# Binding a β-strand surface: a nanobody against CsgC

A site built mostly of β-strands poses a double chemical problem: a binder must satisfy exposed backbone groups while fitting a patchwork of greasy and polar side chains. On our target, the curli assembly protein CsgC from a Buttiauxella species, L43, L73, L74 and F75 lie among S45, T47, Y52, T54, H56 and Q72.

Target sequence: MRPIHFSAKNKIWVSHYKEYQHHHATVFAVFENDFSGLMTVELLSKTNNGIYRTRHKTPVDYQGGSQHSLTQLLFNLAPGECAQLHISVEDNVGRLFEHHWSPGLQTV

Starting nanobody: EVQLVESGGGLVQPGGSLRLSCTASGMLDGIKEMGWYRQAPGNQRELAATIGSDGSTNYADSVKGRFTISRDKNTVYLQMNSLKPEDTAVYYCHLIRALNPNVSALYWGQGTQVTVSS

Numbering is sequential along each chain, without an antibody scheme. Residues cited from 43 to 76 are the target's; the rest are the binder's. All structures and outcomes here are computed, and real binding may differ.

The starting nanobody engages mainly through its CDR3 loop, where every change falls. S104 and L106 pair their backbones with target L74 and Q72, while N100, P101 and N102 gather around Y52. Each mutant is made from, and compared with, the best design so far.

## 1. P101S

Bottom line on P101S: poorer predicted binding. Proline's ring rests against target Y52, whereas serine only grazes it, and N102 loses its hydrogen bond to the N76 backbone. Proline probably supplies both nonpolar surface and loop stiffness.

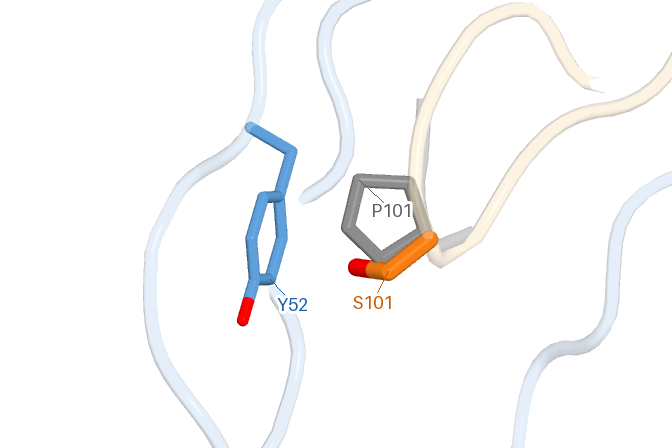
P101S beside target Y52, with the old side chain gray, the new one orange and target residues blue. In every panel, a dashed line is a polar contact in that particular model; only those that persist from model to model count as bonds in the text.

## 2. P101V/S104G

With P101V/S104G, predicted binding comes out far weaker. No reliable binding mode emerges. Replacing the proline on Y52 and putting glycine opposite L74 may both loosen the loop, but their effects cannot be separated.

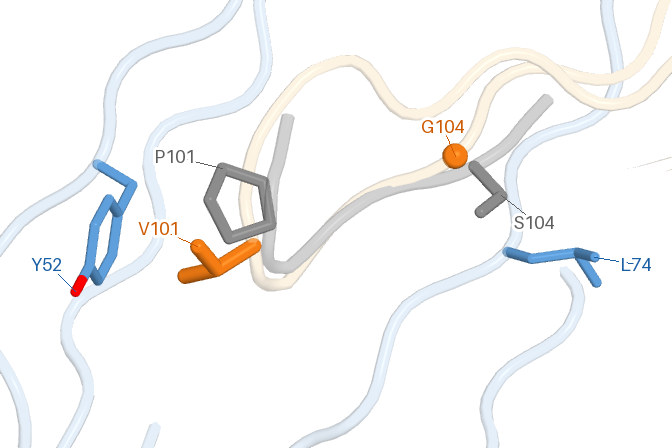
P101V and S104G with target Y52 and L74.

## 3. A105V

Basically, A105V pushes predicted binding upward. Alanine hardly reaches target Q72 and L73, while valine meets H56. I96 gains contact with L74 and V103 with T54, although N100 and P101 leave Y52. Valine plausibly fills spare room and suits an extended backbone. We keep it.

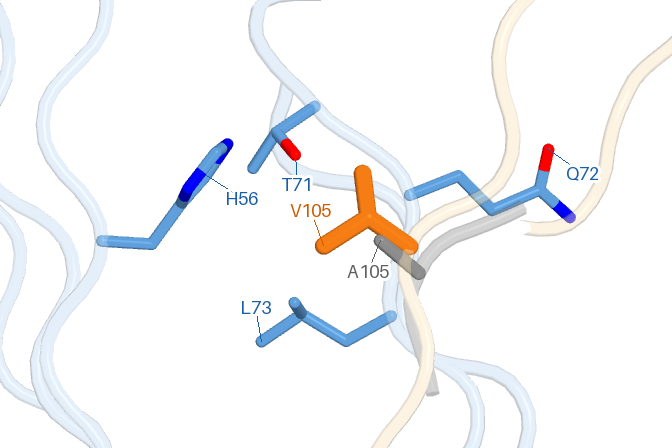
A105V with target H56, Q72 and L73.

## 4. I96M/N100T/S104G

The combination I96M/N100T/S104G yields a binder predicted to be tighter. Where N100 hydrogen-bonds to target T54, threonine bonds to S45 and lies against S45, Y52 and T54. L99 moves from T54 to L43, P101 regains Y52, and N102 bonds to S45.

M96 largely gives up isoleucine's contact with L74, and G104 preserves the backbone pairing. Threonine looks the likeliest contributor, though this mutant cannot isolate it. All three changes carry forward.

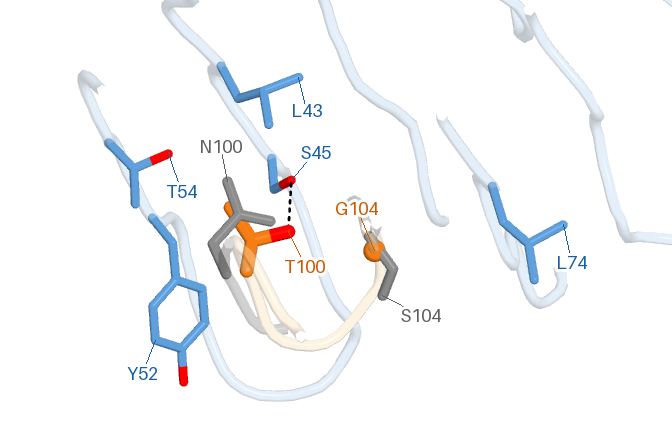
N100T and S104G near target S45, Y52, T54 and L74, with the old binder laid onto the new pose.

## 5. R97K/G104S

R97K/G104S may render the binder more potent, according to the prediction. Neither residue at 97 touches the target consistently, and both at 104 pair with L74, so the contacts do not explain the gain. Serine might steady the backbone. This becomes the best design so far.

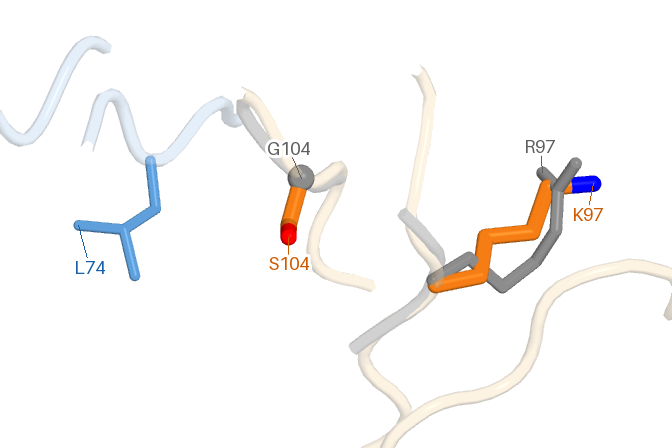
R97K and G104S, with target L74.

## 6. V103R

The V103R mutation severely compromises predicted affinity. Valine sits against target L43 and F75; with arginine, no credible complex forms. A long, charged side chain probably cannot settle into this greasy patch.

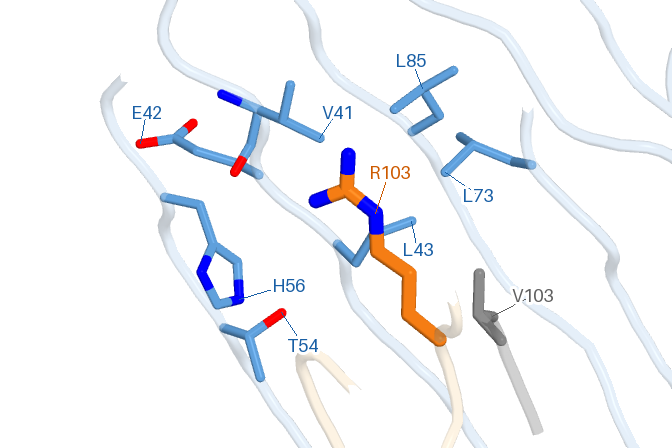
V103R laid onto the earlier pose, near target L43, T54 and L73.

## 7. T100F/P101L/S104G

Bottom line on T100F/P101L/S104G: much poorer predicted binding, with no dependable pose. Phenylalanine cannot make threonine's hydrogen bond to target S45, and leucine replaces the ring lying on T47 and Y52. Glycine at 104 has been accommodated before, so suspicion falls on the other two changes.

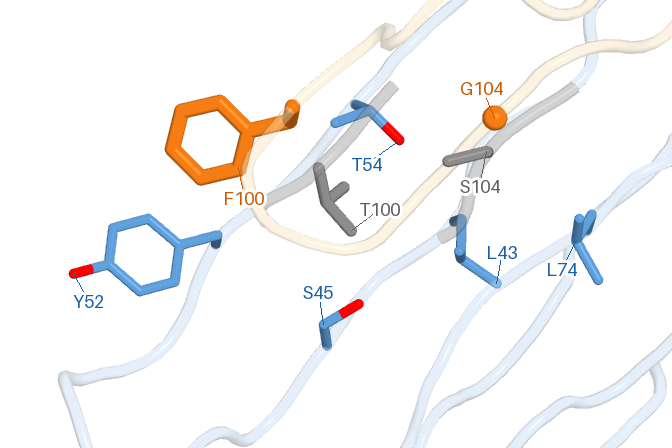
T100F and S104G with target S45, Y52, T54 and L74.

## 8. T100N

With T100N, predicted binding comes out far weaker. Asparagine bonds to target T54 instead of S45. P101 loses T47 and Y52, and L99 slips from L43 to T54. This reversal isolates threonine's value: its hydroxyl and methyl groups appear to position the neighbouring residues.

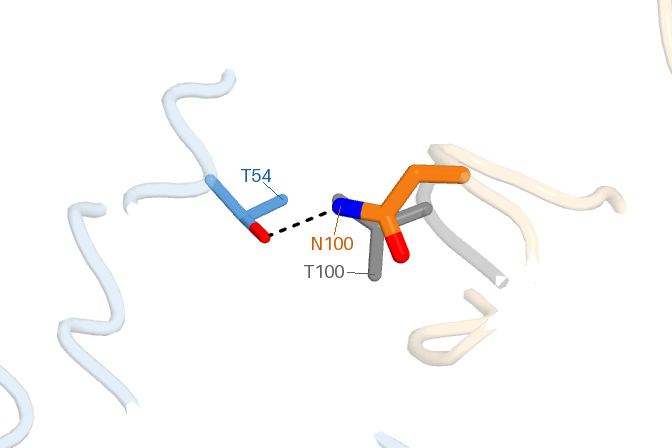
T100N beside target T54, with the old binder laid onto the new pose.

## 9. N102I

Basically, N102I pushes predicted binding sharply downward. Asparagine hydrogen-bonds to target S45 and the K46 backbone, touches T47, and pairs its own backbone with N76. Isoleucine merely leans on Y52, and T100 loses S45 too. Nonpolar contact seems a poor substitute for this polar network.

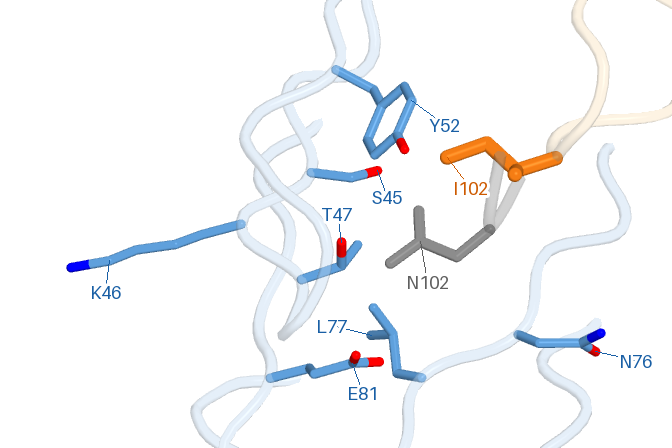
N102I with target S45, K46, T47, Y52 and N76.

## 10. S104R

Next comes S104R, and the resulting binder is predicted to be much looser. The backbone still pairs with target L74, yet L99 loses L43 and T100 loses S45. The damage appears elsewhere in the loop, and the local contacts do not reveal why.

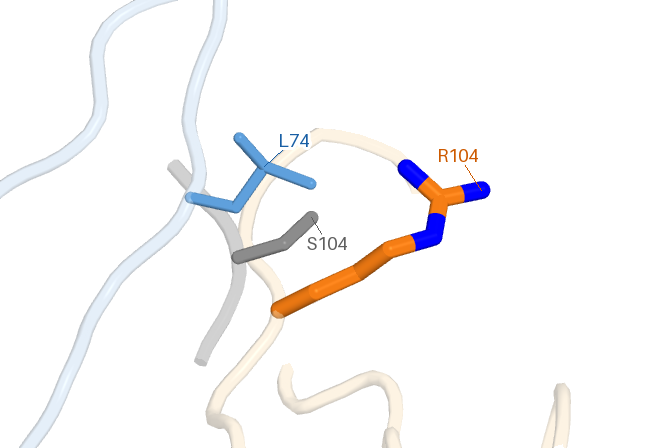
S104R beside target L74.

## 11. L99G/S104D

L99G/S104D may render the binder far less potent: the prediction finds no convincing complex. Glycine removes the side chain covering target L43 and H56, while aspartate brings charge next to nonpolar L74. Either could be responsible.

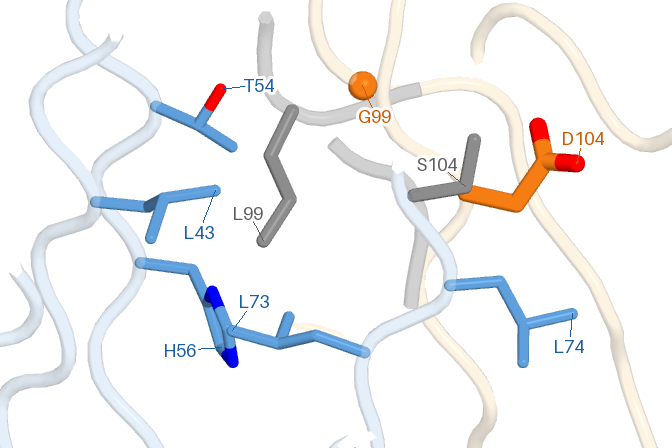
L99G and S104D with target L43, H56 and L74.

## 12. P101R/N102Q

The P101R/N102Q pair badly compromises predicted affinity. Arginine finds no lasting partner in place of proline's T47 and Y52. Glutamine only brushes target L74, F75 and N76, and T100 loses S45. Glutamine keeps the amide but may be too long for asparagine's bonds, though arginine clouds that inference.

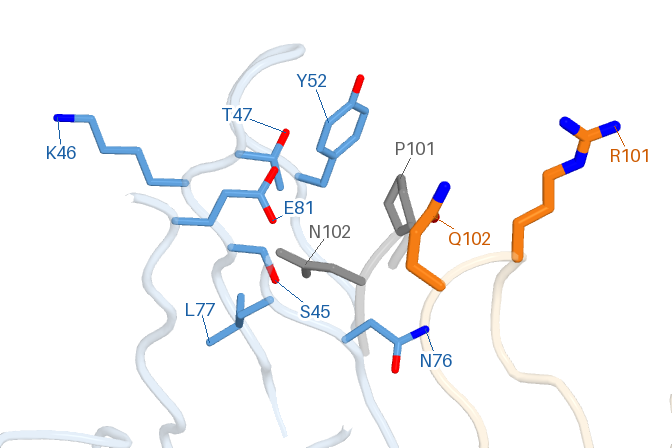
P101R and N102Q with target S45, K46, T47, Y52 and N76.

## 13. L99T/N102Q

Bottom line on L99T/N102Q: far poorer predicted binding, without a trustworthy pose. Threonine offers less nonpolar surface to target L43 and H56, and glutamine again lengthens the amide that served S45 and K46. The cost may be shared.

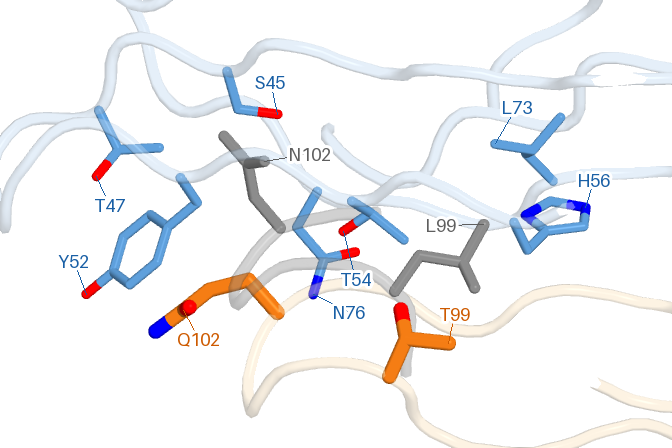
L99T and N102Q near target S45, T47, H56 and N76.

## 14. N102D/S104T

With N102D/S104T, predicted binding comes out much weaker, and the placement is unresolved. Aspartate matches asparagine's shape, but its charged side chain cannot donate a hydrogen bond, which the target's K46 backbone may require. Threonine's added branch beside L74 could also matter.

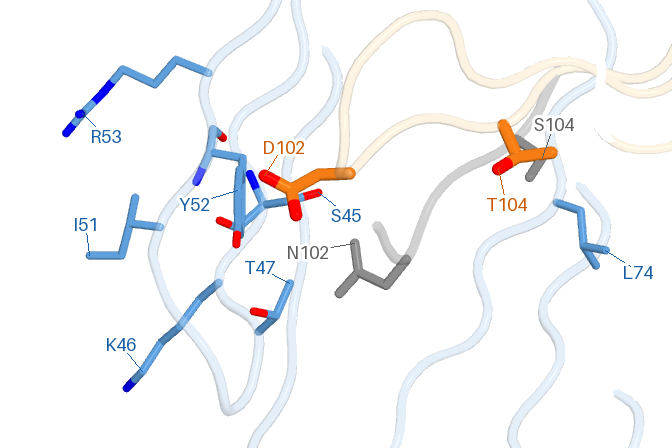
N102D and S104T laid onto the earlier pose, near target S45, K46, T47 and L74.

## 15. L99R

Basically, L99R pushes predicted binding steeply downward. This change alone leaves no reliable complex. Leucine's fit against target L43 and H56 probably calls for a compact hydrocarbon, consistent with the glycine and threonine mutants.

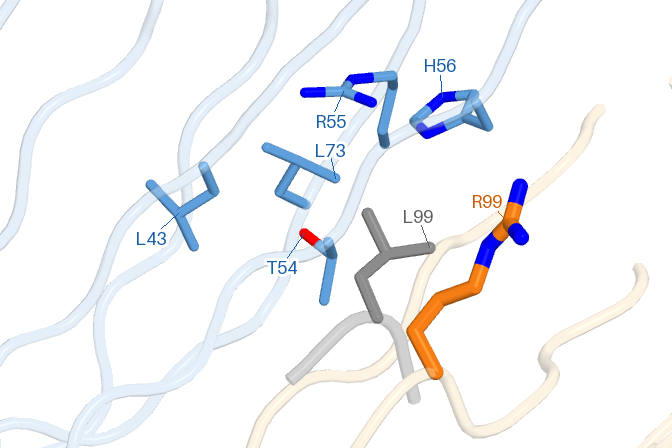
L99R with target L43, T54 and H56.

## 16. L99Y/V103K/S104Y

The triple change L99Y/V103K/S104Y gives a binder predicted to be far looser, with no settled pose. Tyrosines add bulk by target L43, H56 and L74, while lysine brings charge to L43 and F75. Lysine recalls V103R, but cannot be singled out.

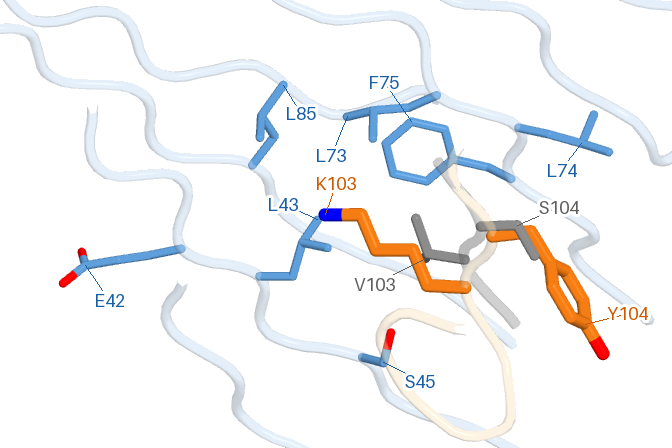
V103K and S104Y laid onto the earlier pose, near target L43, L74 and F75.

## 17. V103T

V103T may render the binder much less potent, the prediction suggests. Threonine still touches target L43 and F75 and adds T54, but L99 leaves L43 and H56, and T100 loses its bond to S45. Threonine is nearly valine's shape, so polarity is the likely problem.

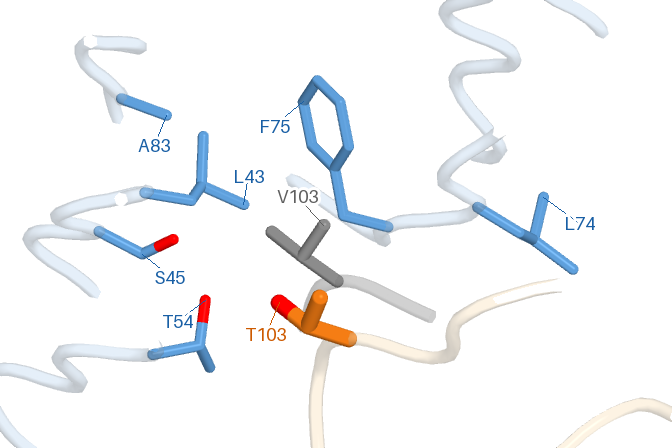
V103T with target L43, T54 and F75.

## 18. V103A/S104W/L106K

The V103A/S104W/L106K combination compromises predicted affinity. Alanine keeps target F75 but loses L43. Tryptophan adds contact with L74 and N76, and lysine, like leucine, lies against Q72. Backbone pairing survives at both 104 and 106, but the new contacts apparently cannot offset L99 leaving L43 and H56 and T100 losing its S45 bond.

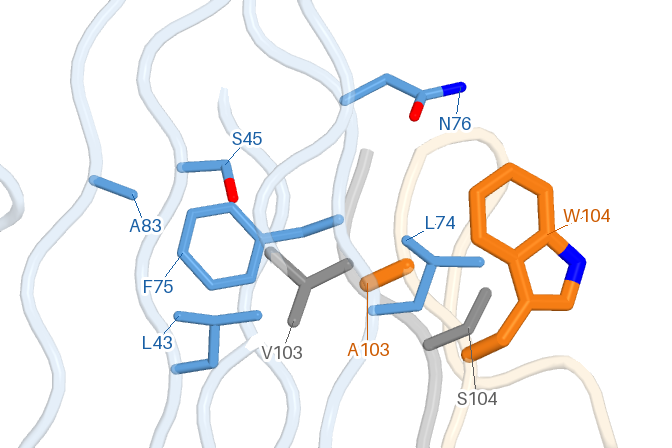
V103A and S104W with target L43, L74, F75 and N76.

## 19. P101Y/V103F/S104Y

Bottom line on P101Y/V103F/S104Y: poorer predicted binding. Y101 hydrogen-bonds to target T47 and retains Y52, F103 extends valine's contacts to T54 and L73, and Y104 lies on L74 while still pairing with it. Yet L99 loses L43 and T100 loses S45. Aromatic rings fit here, but seemingly at the expense of the loop's arrangement.

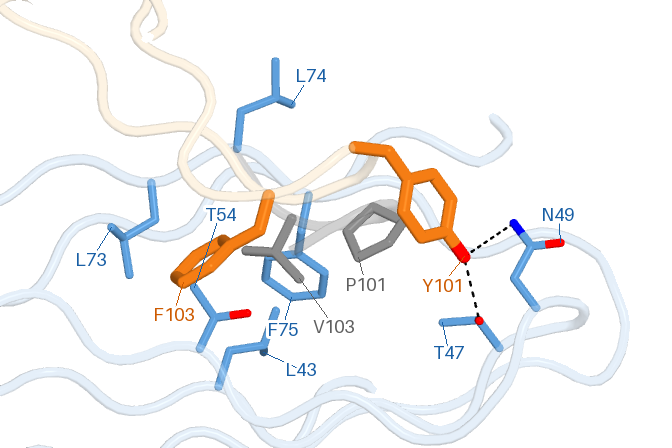
P101Y and V103F with target L43, T47, T54, L73 and F75.

## What the predictions favor on CsgC

The best design overall is mutant 5, which carries I96M/R97K/N100T/A105V and is predicted to bind far better than the starting nanobody, with a confidently modelled interface.

Final sequence: EVQLVESGGGLVQPGGSLRLSCTASGMLDGIKEMGWYRQAPGNQRELAATIGSDGSTNYADSVKGRFTISRDKNTVYLQMNSLKPEDTAVYYCHLMKALTPNVSVLYWGQGTQVTVSS

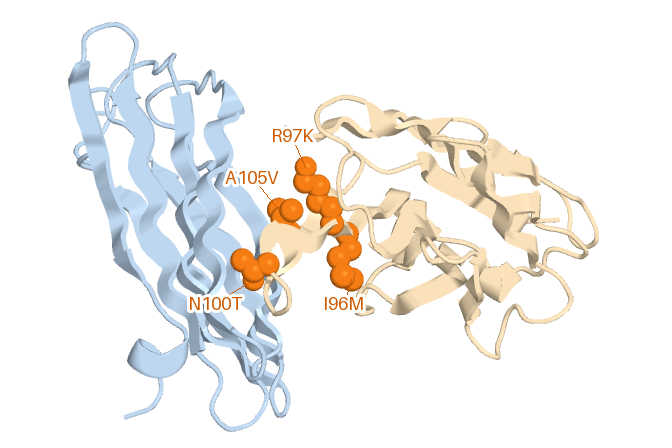
The final complex, with the target pale blue, the binder pale orange and side chains that differ from the start as orange spheres.

The predictions favor a CDR3 whose backbone pairs with target Q72, L74 and N76, through binder L106, S104 and N102. In the framework, W108 hydrogen-bonds to Q72 and E1 touches T58; neither is varied here.

The greasy patch favors moderately sized hydrocarbons: L99 on target L43 and H56, V103 on L43 and F75, and V105, which in this design rests on L73. The polar corner favors short, neutral hydrogen-bonding groups, T100 for S45 and N102 for S45 and the K46 backbone, with P101 between them against T47 and Y52. Serine suits 104, while the separate roles of M96 and K97 remain unclear.

The predictions argue against charge at 99, 103 or 104, a hydroxyl at 103, and replacing T100, P101 or N102. Extra contacts deserve caution when they cost T100 its bond to S45 and L99 its hold on L43, losses that recur among the designs predicted to bind more weakly.